The target was the antitoxin VbhA domain-containing protein from Corynebacterium.

Target sequence: MKLKVRRFTNAELRARQRDLRAKLTESLGVALPSDDVLKELAWSGGFTYEQRDIYDELRRVESLLGER

Starting minibinder sequence: SDSERIRELARERAAILPEAIRRGLGPNQIAILAVVLMLTVIRENPHLDPESIREAFRPVIQRETRRAREAARRRARQ

This is the structural model for those sequences.
Amino acid sequence: MKLKVRRFTNAELRARQRDLRAKLTESLGVALPSDDVLKELAWSGGFTYEQRDIYDELRRVESLLGER
Amino acid sequence: SDSERIRELARERAAILPEAIRRGLGPNQIAILAVVLMLTVIRENPHLDPESIREAFRPVIQRETRRAREAARRRARQ
């Protein structure tokens, strides 16, 4: 990892965030619950493997946006 | 830690989950409901260790989600 590389703009990251949130909602089959509930689902093992993969990427995108 | 009391509390508060399963809530809905119940218990009991509450709810969440999955599979066969 060398040199700053700006692969994604904030607009691109927000678009990716919206897409990931939509995918998680579709996988859950219900309206997306609060961030606190999502975090506890991840820690308790309440997600399927697919849902956990989506959630982990969403957390990464939100970290890059500074939204923690 | 009041581990035995906390486990009893978790069982008491989670007693609505079997009824929710009978009413047709699926495994994702049951997992979410169980987590919401746990967070409510944590909020209502600030004097109790939240990690102990999480550990008490973990097997409840896993068991009831499994039961909801089994019930959903039975419904799909009918």

All structures and binding outcomes here were computed from models of the complex, not measured.

The sequence containing A31->G was predicted to bind the target about as tightly as the starting design, which remained the reference (the best design so far, on which each variant was built). Binder A31, in helix 2, had only grazed target L41 and G46, and glycine still grazed L41. The methyl group apparently contributed little.

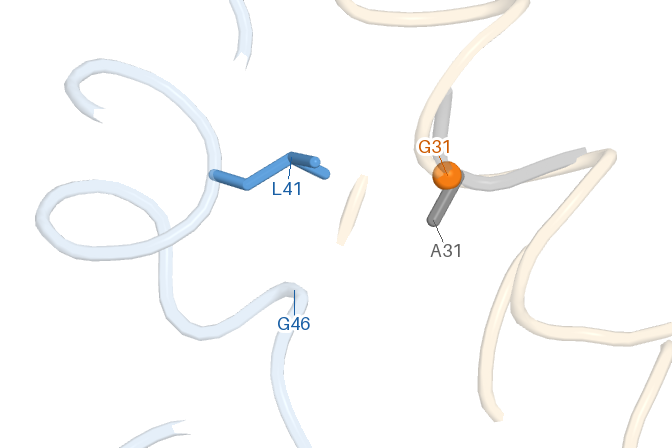
A31->G, with the old side chain in gray, the new residue in orange and target L41 and G46 in blue. The close-ups each come from a single predicted structure, whose polar contacts are dashed; the discussion ignores those that don't recur across predictions.

When the binder underwent I32->K + L39->R, its complex was predicted to form far less readily. In helix 2, binder I32 had rested on target P33, and binder L39 on target D36, V37 and E40. The variant could not be placed reliably. Nearby acids might seem to invite arginine, but losing two hydrophobic side chains probably outweighed any attraction.

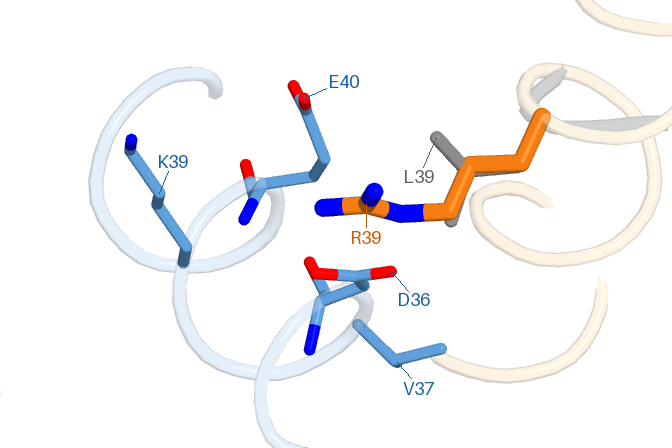
L39->R laid onto the reference pose, with target D36, V37, K39 and E40.

The modelled complex with the binder bearing A31->Y + I32->R was far looser than with the reference. No dependable arrangement emerged. Tyrosine may have been too large for the space beside target L41 and G46, and arginine a poor partner for the nonpolar ring of target P33, but the two effects could not be separated.

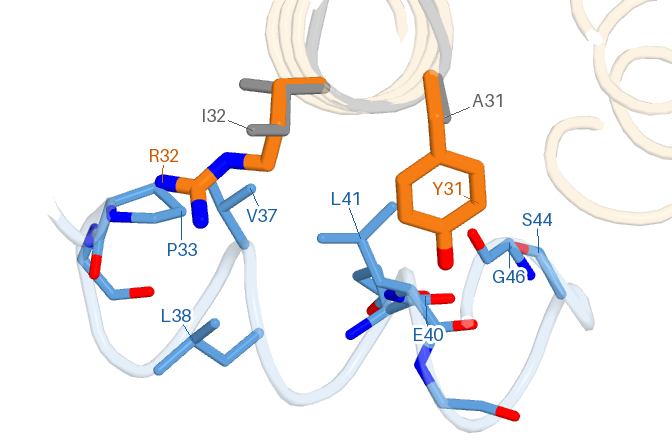
A31->Y + I32->R laid onto the reference pose, with target residues including P33, V37, L41 and G46.

The V35->Y + L39->M + I61->M variant was compared with the reference, and its predicted binding was worse. Binder V35 had nestled among target V37, E40 and L41, with binder L39 one turn along, while I61 in binder helix 3 lay against target S44. The new contacts were uncertain. An aromatic ring could have crowded the valine site, although either methionine might also have been responsible.

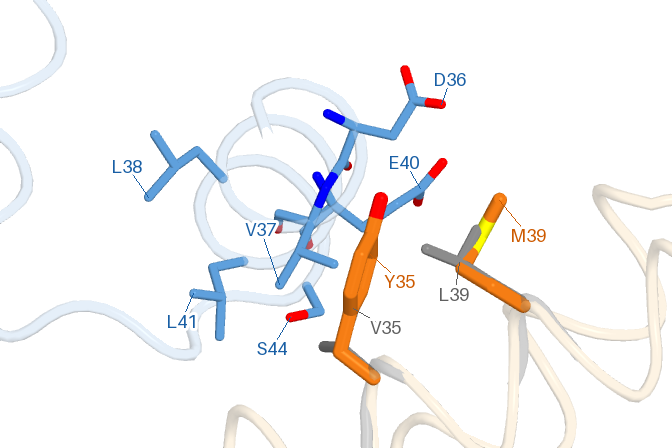
V35->Y + L39->M overlaid on the reference pose, with target residues including D36, V37, E40 and L41.

A pair of mutations across helices 2 and 3, I32->L + R58->F, greatly weakened predicted binding. Binder I32 had met target P33, whereas binder R58 had only brushed target S44, and the variant had no trustworthy docking geometry. Leucine kept the hydrophobicity but moved the branch point, and phenylalanine removed a positive charge. Either could have mattered.

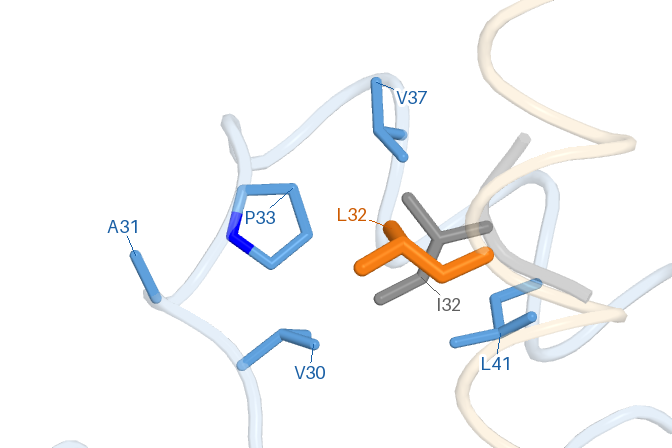
I32->L beside target V30, A31, P33, V37 and L41.

The sequence containing Q29->M + I61->E was predicted to bind far more loosely. Binder Q29 had lain against target V30, and binder I61 against target S44, but the model left their replacements' contacts unresolved. Methionine seemed chemically compatible with valine, so suspicion fell more on glutamate, which brought a negative charge to a packing position facing an already acidic target helix.

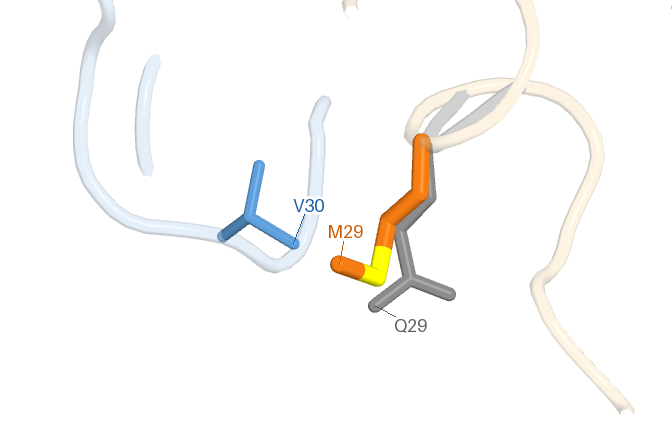
Q29->M laid onto the reference pose, next to target V30.

With I32->V in the binder, the complex was expected to form less readily. Valine kept the branching of isoleucine but was one carbon shorter, and the binder no longer settled convincingly on the target. That extra carbon probably helped the side chain reach target P33.

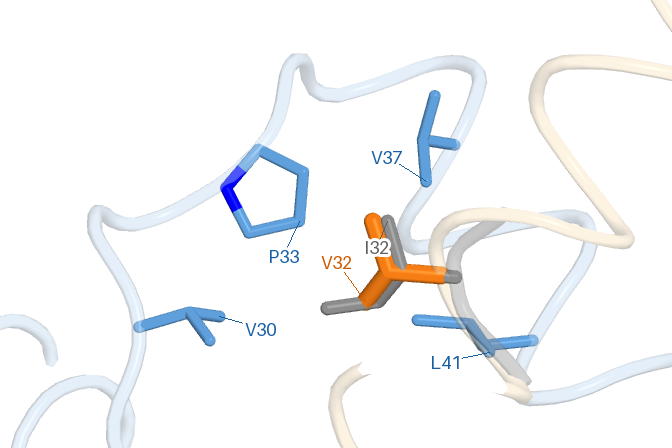
I32->V with target V30, P33, V37 and L41.

The complex with the binder bearing Q29->M + I32->V was computed to be looser than with the reference. The original residues had contacted target V30 and P33 respectively, and the new ones could not be located with confidence. Since I32->V alone had fared similarly, methionine at binder position 29 showed no sign of compensating.

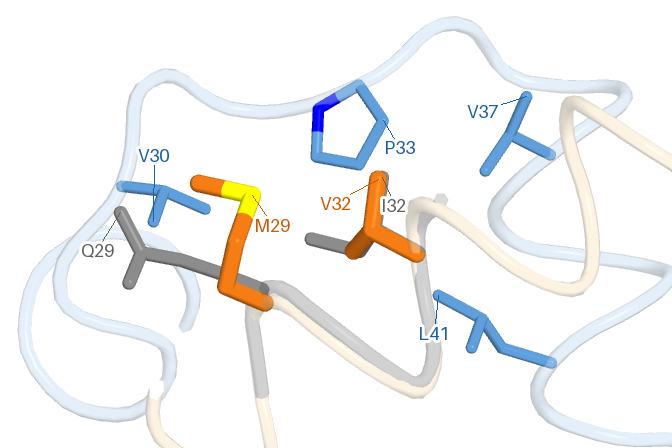
Q29->M + I32->V with target V30, P33, V37 and L41.

Set against the reference, the A31->L + R54->E + Q62->K variant was judged far worse in predicted binding. Binder R54, in helix 3, had formed a salt bridge with target E40, while binder A31 and Q62 made only glancing contacts. No reliable complex was obtained. Reversing the charge plausibly turned attraction into repulsion, though the other mutations may have added to the loss.

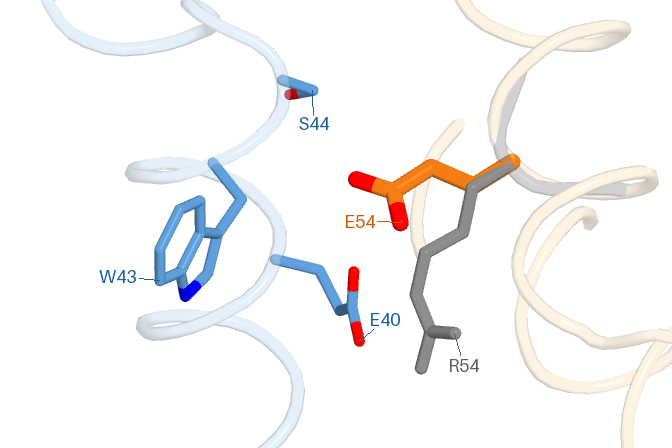
R54->E overlaid on the reference pose, with target E40, W43 and S44.

A polar-to-hydrophobic mutation in helix 2, N28->V, weakened predicted binding. Binder N28 had leaned on target L28 and made hydrogen bonds to that residue's backbone and to target Q51. The variant's placement was uncertain, but a valine side chain could make neither bond, which likely explained the decline.

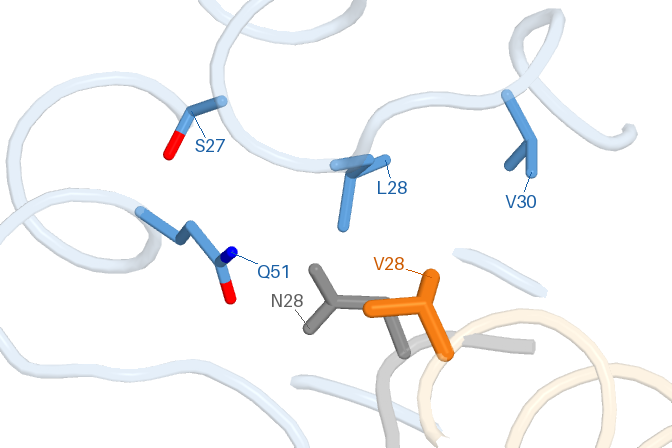
N28->V with target S27, L28, V30 and Q51.

The sequence containing P50->R was predicted to bind far more tightly and became the reference. Neither proline nor arginine at this position in binder helix 3 held a persistent contact with the target, so direct contacts did not explain the gain. Replacing proline may have altered the start of the helix, or the added positive charge may have complemented the acidic target surface from a distance.

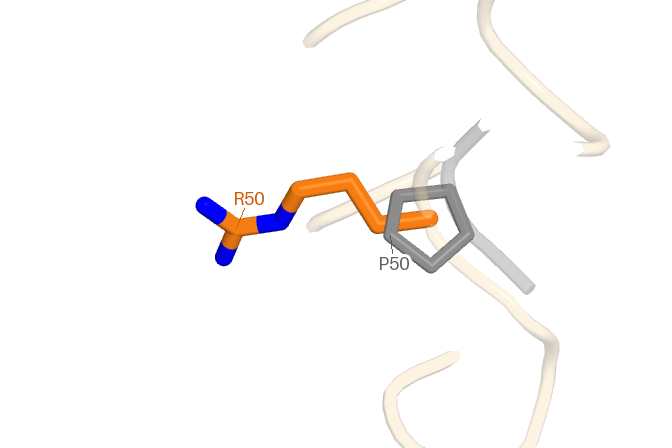
P50->R, with no target residue close enough to be drawn.

When this reference underwent I32->L, the complex was predicted to form far less readily. Isoleucine had sat against target P33, and the leucine variant found no well-defined position. Because the two residues had the same size and similar hydrophobicity, the result suggested that this site depended on side-chain shape.

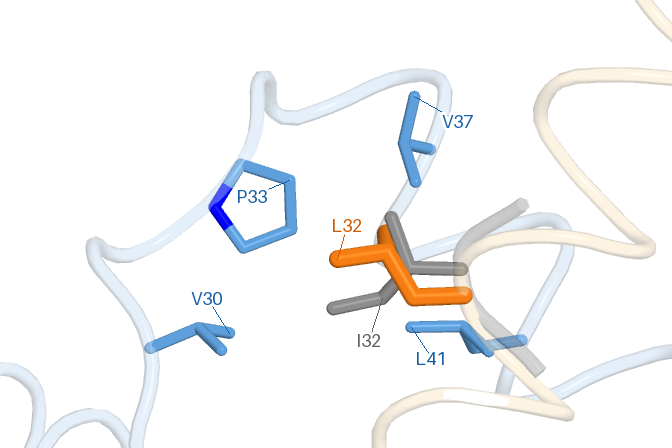
I32->L with target V30, P33, V37 and L41.

The modelled complex with the binder bearing Q29->A + E55->L + R58->I was looser than with the reference. Alanine gave up the contact with target V30, and binder L55 only skimmed target W43, where glutamate had packed. In this reference, binder R58 had also hydrogen-bonded to the backbone of target W43. Isoleucine preserved its packing on target W43 and S44 but not that bond. A new contact from binder E51 to target W43 apparently did not offset these losses.

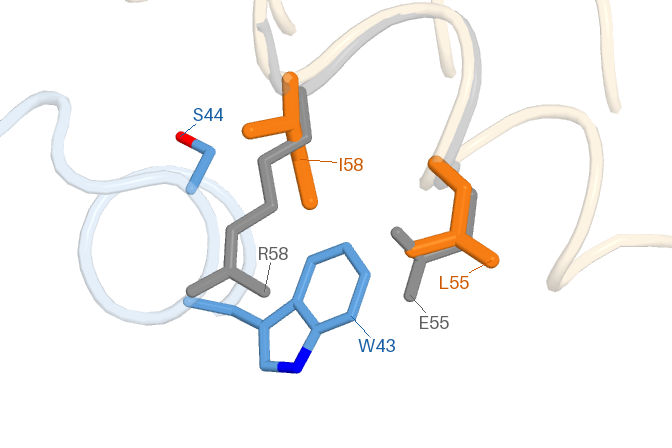
E55->L + R58->I beside target W43 and S44.

The A31->S + L39->F + R54->F variant was weighed against the reference, and its computed binding was far worse. Binder A31 had contacted target G46, binder L39 had covered target D36 and V37, and binder R54 had paired with target E40 while lying against W43. The new geometry was unreliable. Phenylalanine could not replace the salt bridge and may have been too bulky at position 39, but no mutation was tested alone.

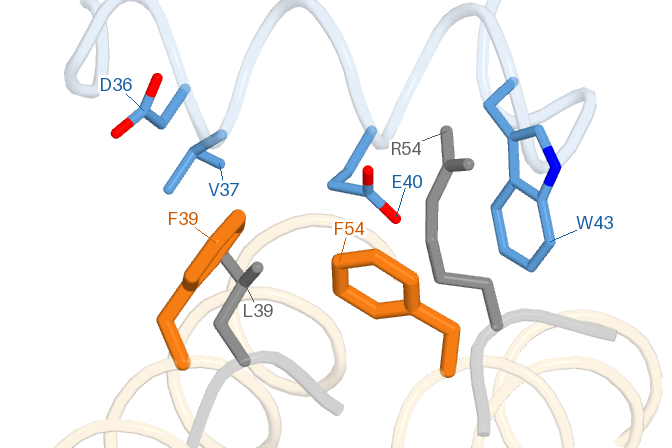
L39->F + R54->F with target D36, V37, E40 and W43.

One mutation in each binder helix, R13->S + Q29->R + R54->K, together strengthened predicted binding, and all three were carried forward. Position 13 had no lasting target contact before or after. Binder R29 kept the contact with target V30, and binder K54 retained both the salt bridge to target E40 and the packing on W43. Nearby, binder L39 shifted from target D36 to E40. Lysine evidently supplied the needed charge, but these small changes did not reveal which mutation helped.

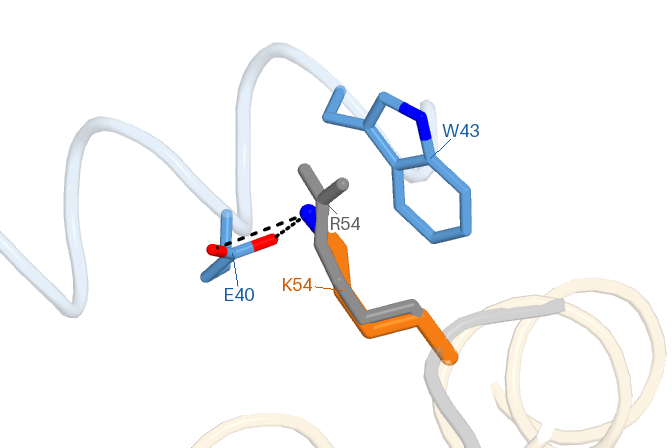
R54->K beside target E40 and W43.

The sequence containing A31->L + V35->I was predicted to bind far more loosely. Binder L31 reached target L41 as well as G46, and binder I35 kept valine's partners, target V37, E40 and L41. Binder M38 gained a contact with target W43, and binder R69 a hydrogen bond to the backbone of target G46, but binder N28 lost its bond to the backbone of target S27. The added bulk may have nudged helix 2 out of its preferred seat.

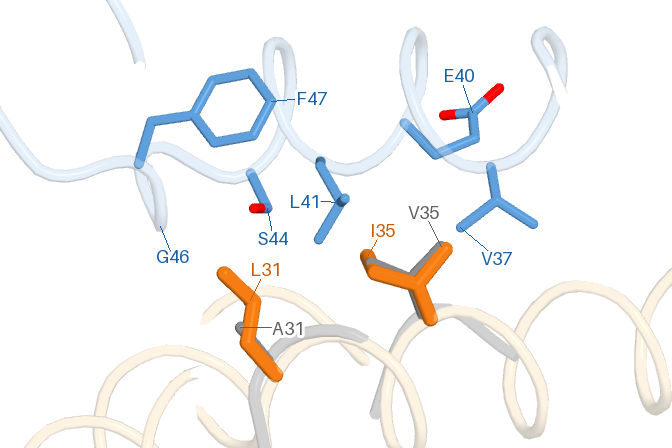
A31->L + V35->I with target residues including V37, E40, L41 and G46.

With R29->K + Q62->L + R69->E in the binder, the complex was expected to form far less readily. Lysine maintained the contact with target V30. In helix 3, binder L62 lay against target S44 and G45 but lacked glutamine's hydrogen bond to the S44 backbone. Binder E69 lost arginine's light contacts with target G46, F47 and T48. The missing hydrogen bond and the charge reversal were both plausible causes.

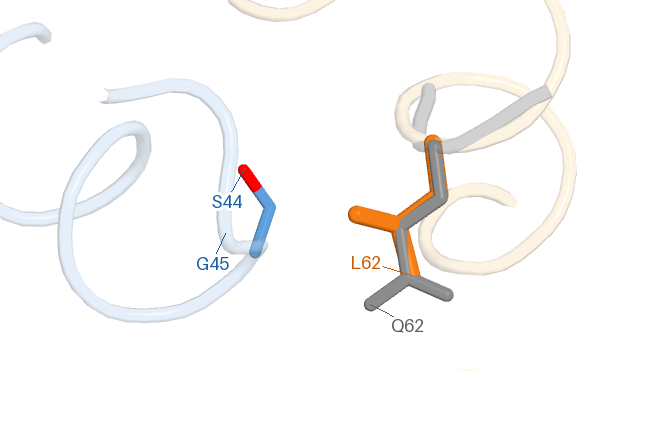
Q62->L beside target S44 and G45.

The complex with the binder bearing R29->L + T65->V was computed to be tighter, and this variant became the reference. Binder L29 touched target V30 more lightly than arginine had, and binder V65, like threonine, only grazed target G46. Binder R69 gained a hydrogen bond to that glycine's backbone. Swapping threonine's hydroxyl for a methyl may have helped helix 3 settle beside the target loop, although neither mutation could be credited alone.

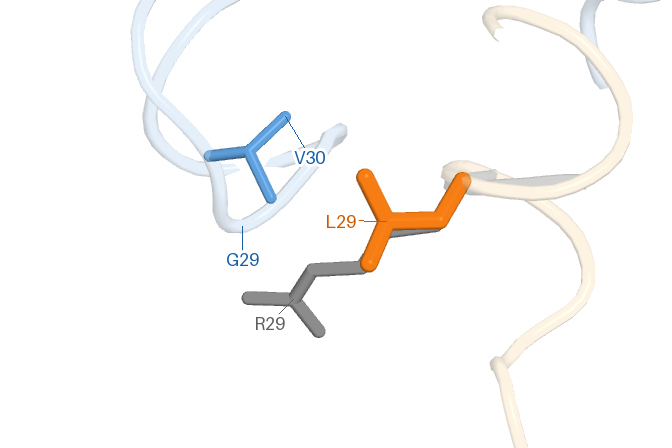
R29->L beside target G29 and V30.

Compared with the reference, the L39->W + E55->W + Q62->N variant was judged far worse in predicted binding. Binder L39 had fitted against target V37 and E40, binder E55 had rested on target W43, and binder Q62 had bonded to the backbone of target S44. The model gave no credible placement for the variant. The tryptophans may have crowded the interface, and asparagine may have been too short to keep the bond.

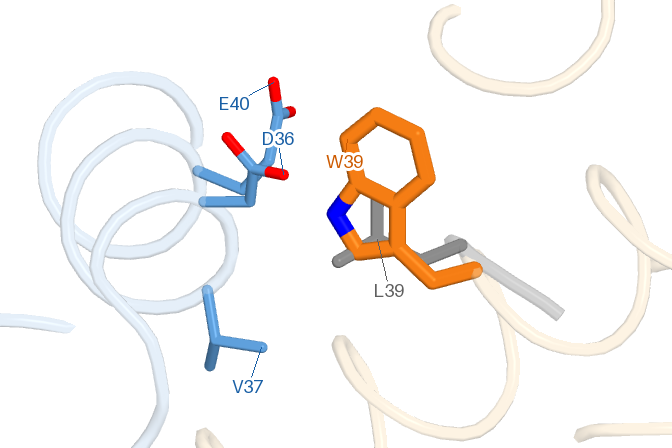
L39->W with target D36, V37 and E40.

The best design overall carried R13->S + Q29->L + P50->R + R54->K + T65->V. It was predicted to bind far better than the starting design, and its interface was modelled with confidence.

Final sequence: SDSERIRELARESAAILPEAIRRGLGPNLIAILAVVLMLTVIRENPHLDRESIKEAFRPVIQREVRRAREAARRRARQ

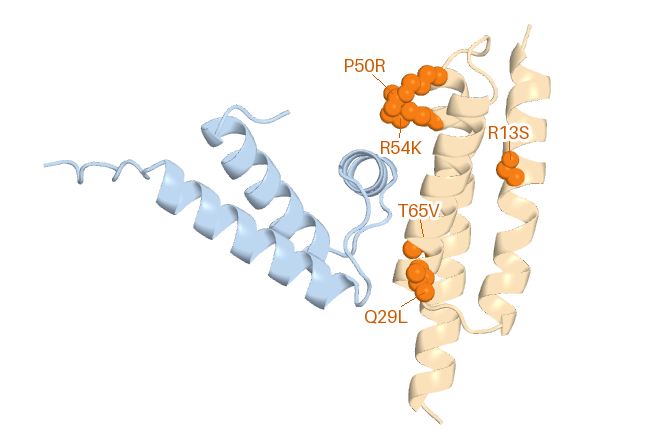
The final complex, with the target in pale blue, the binder in pale orange and the side chains that differ from the start as orange spheres.

Against this target, the predictions favored a closely fitted, mostly hydrophobic face on binder helix 2: I32 on target P33, V35 among target V37, E40 and L41, M38 on target E40, and L39 on target V37 and E40. Binder position 32 preferred isoleucine even to leucine or valine, and position 31 accepted alanine or glycine. At one end, binder N28 supplied an amide for hydrogen bonds to target Q51 and the backbone of S27 and L28, while binder position 29 tolerated varied chemistry.

On helix 3, the predictions favored positive charge near target E40, which formed salt bridges with both binder R50 and K54 in the final model. Binder K54, E55 and R58 surrounded target W43, and binder I61 met target S44. The long hydrogen-bond donors R58, Q62 and R69 reached the target backbone at W43, S44 and G46 respectively. The predictions disfavored larger side chains at binder positions 31, 35 and 39, acids at 54, 61 and 69, and loss of the donors at 58 and 62, although those cautions all came from variants with several mutations.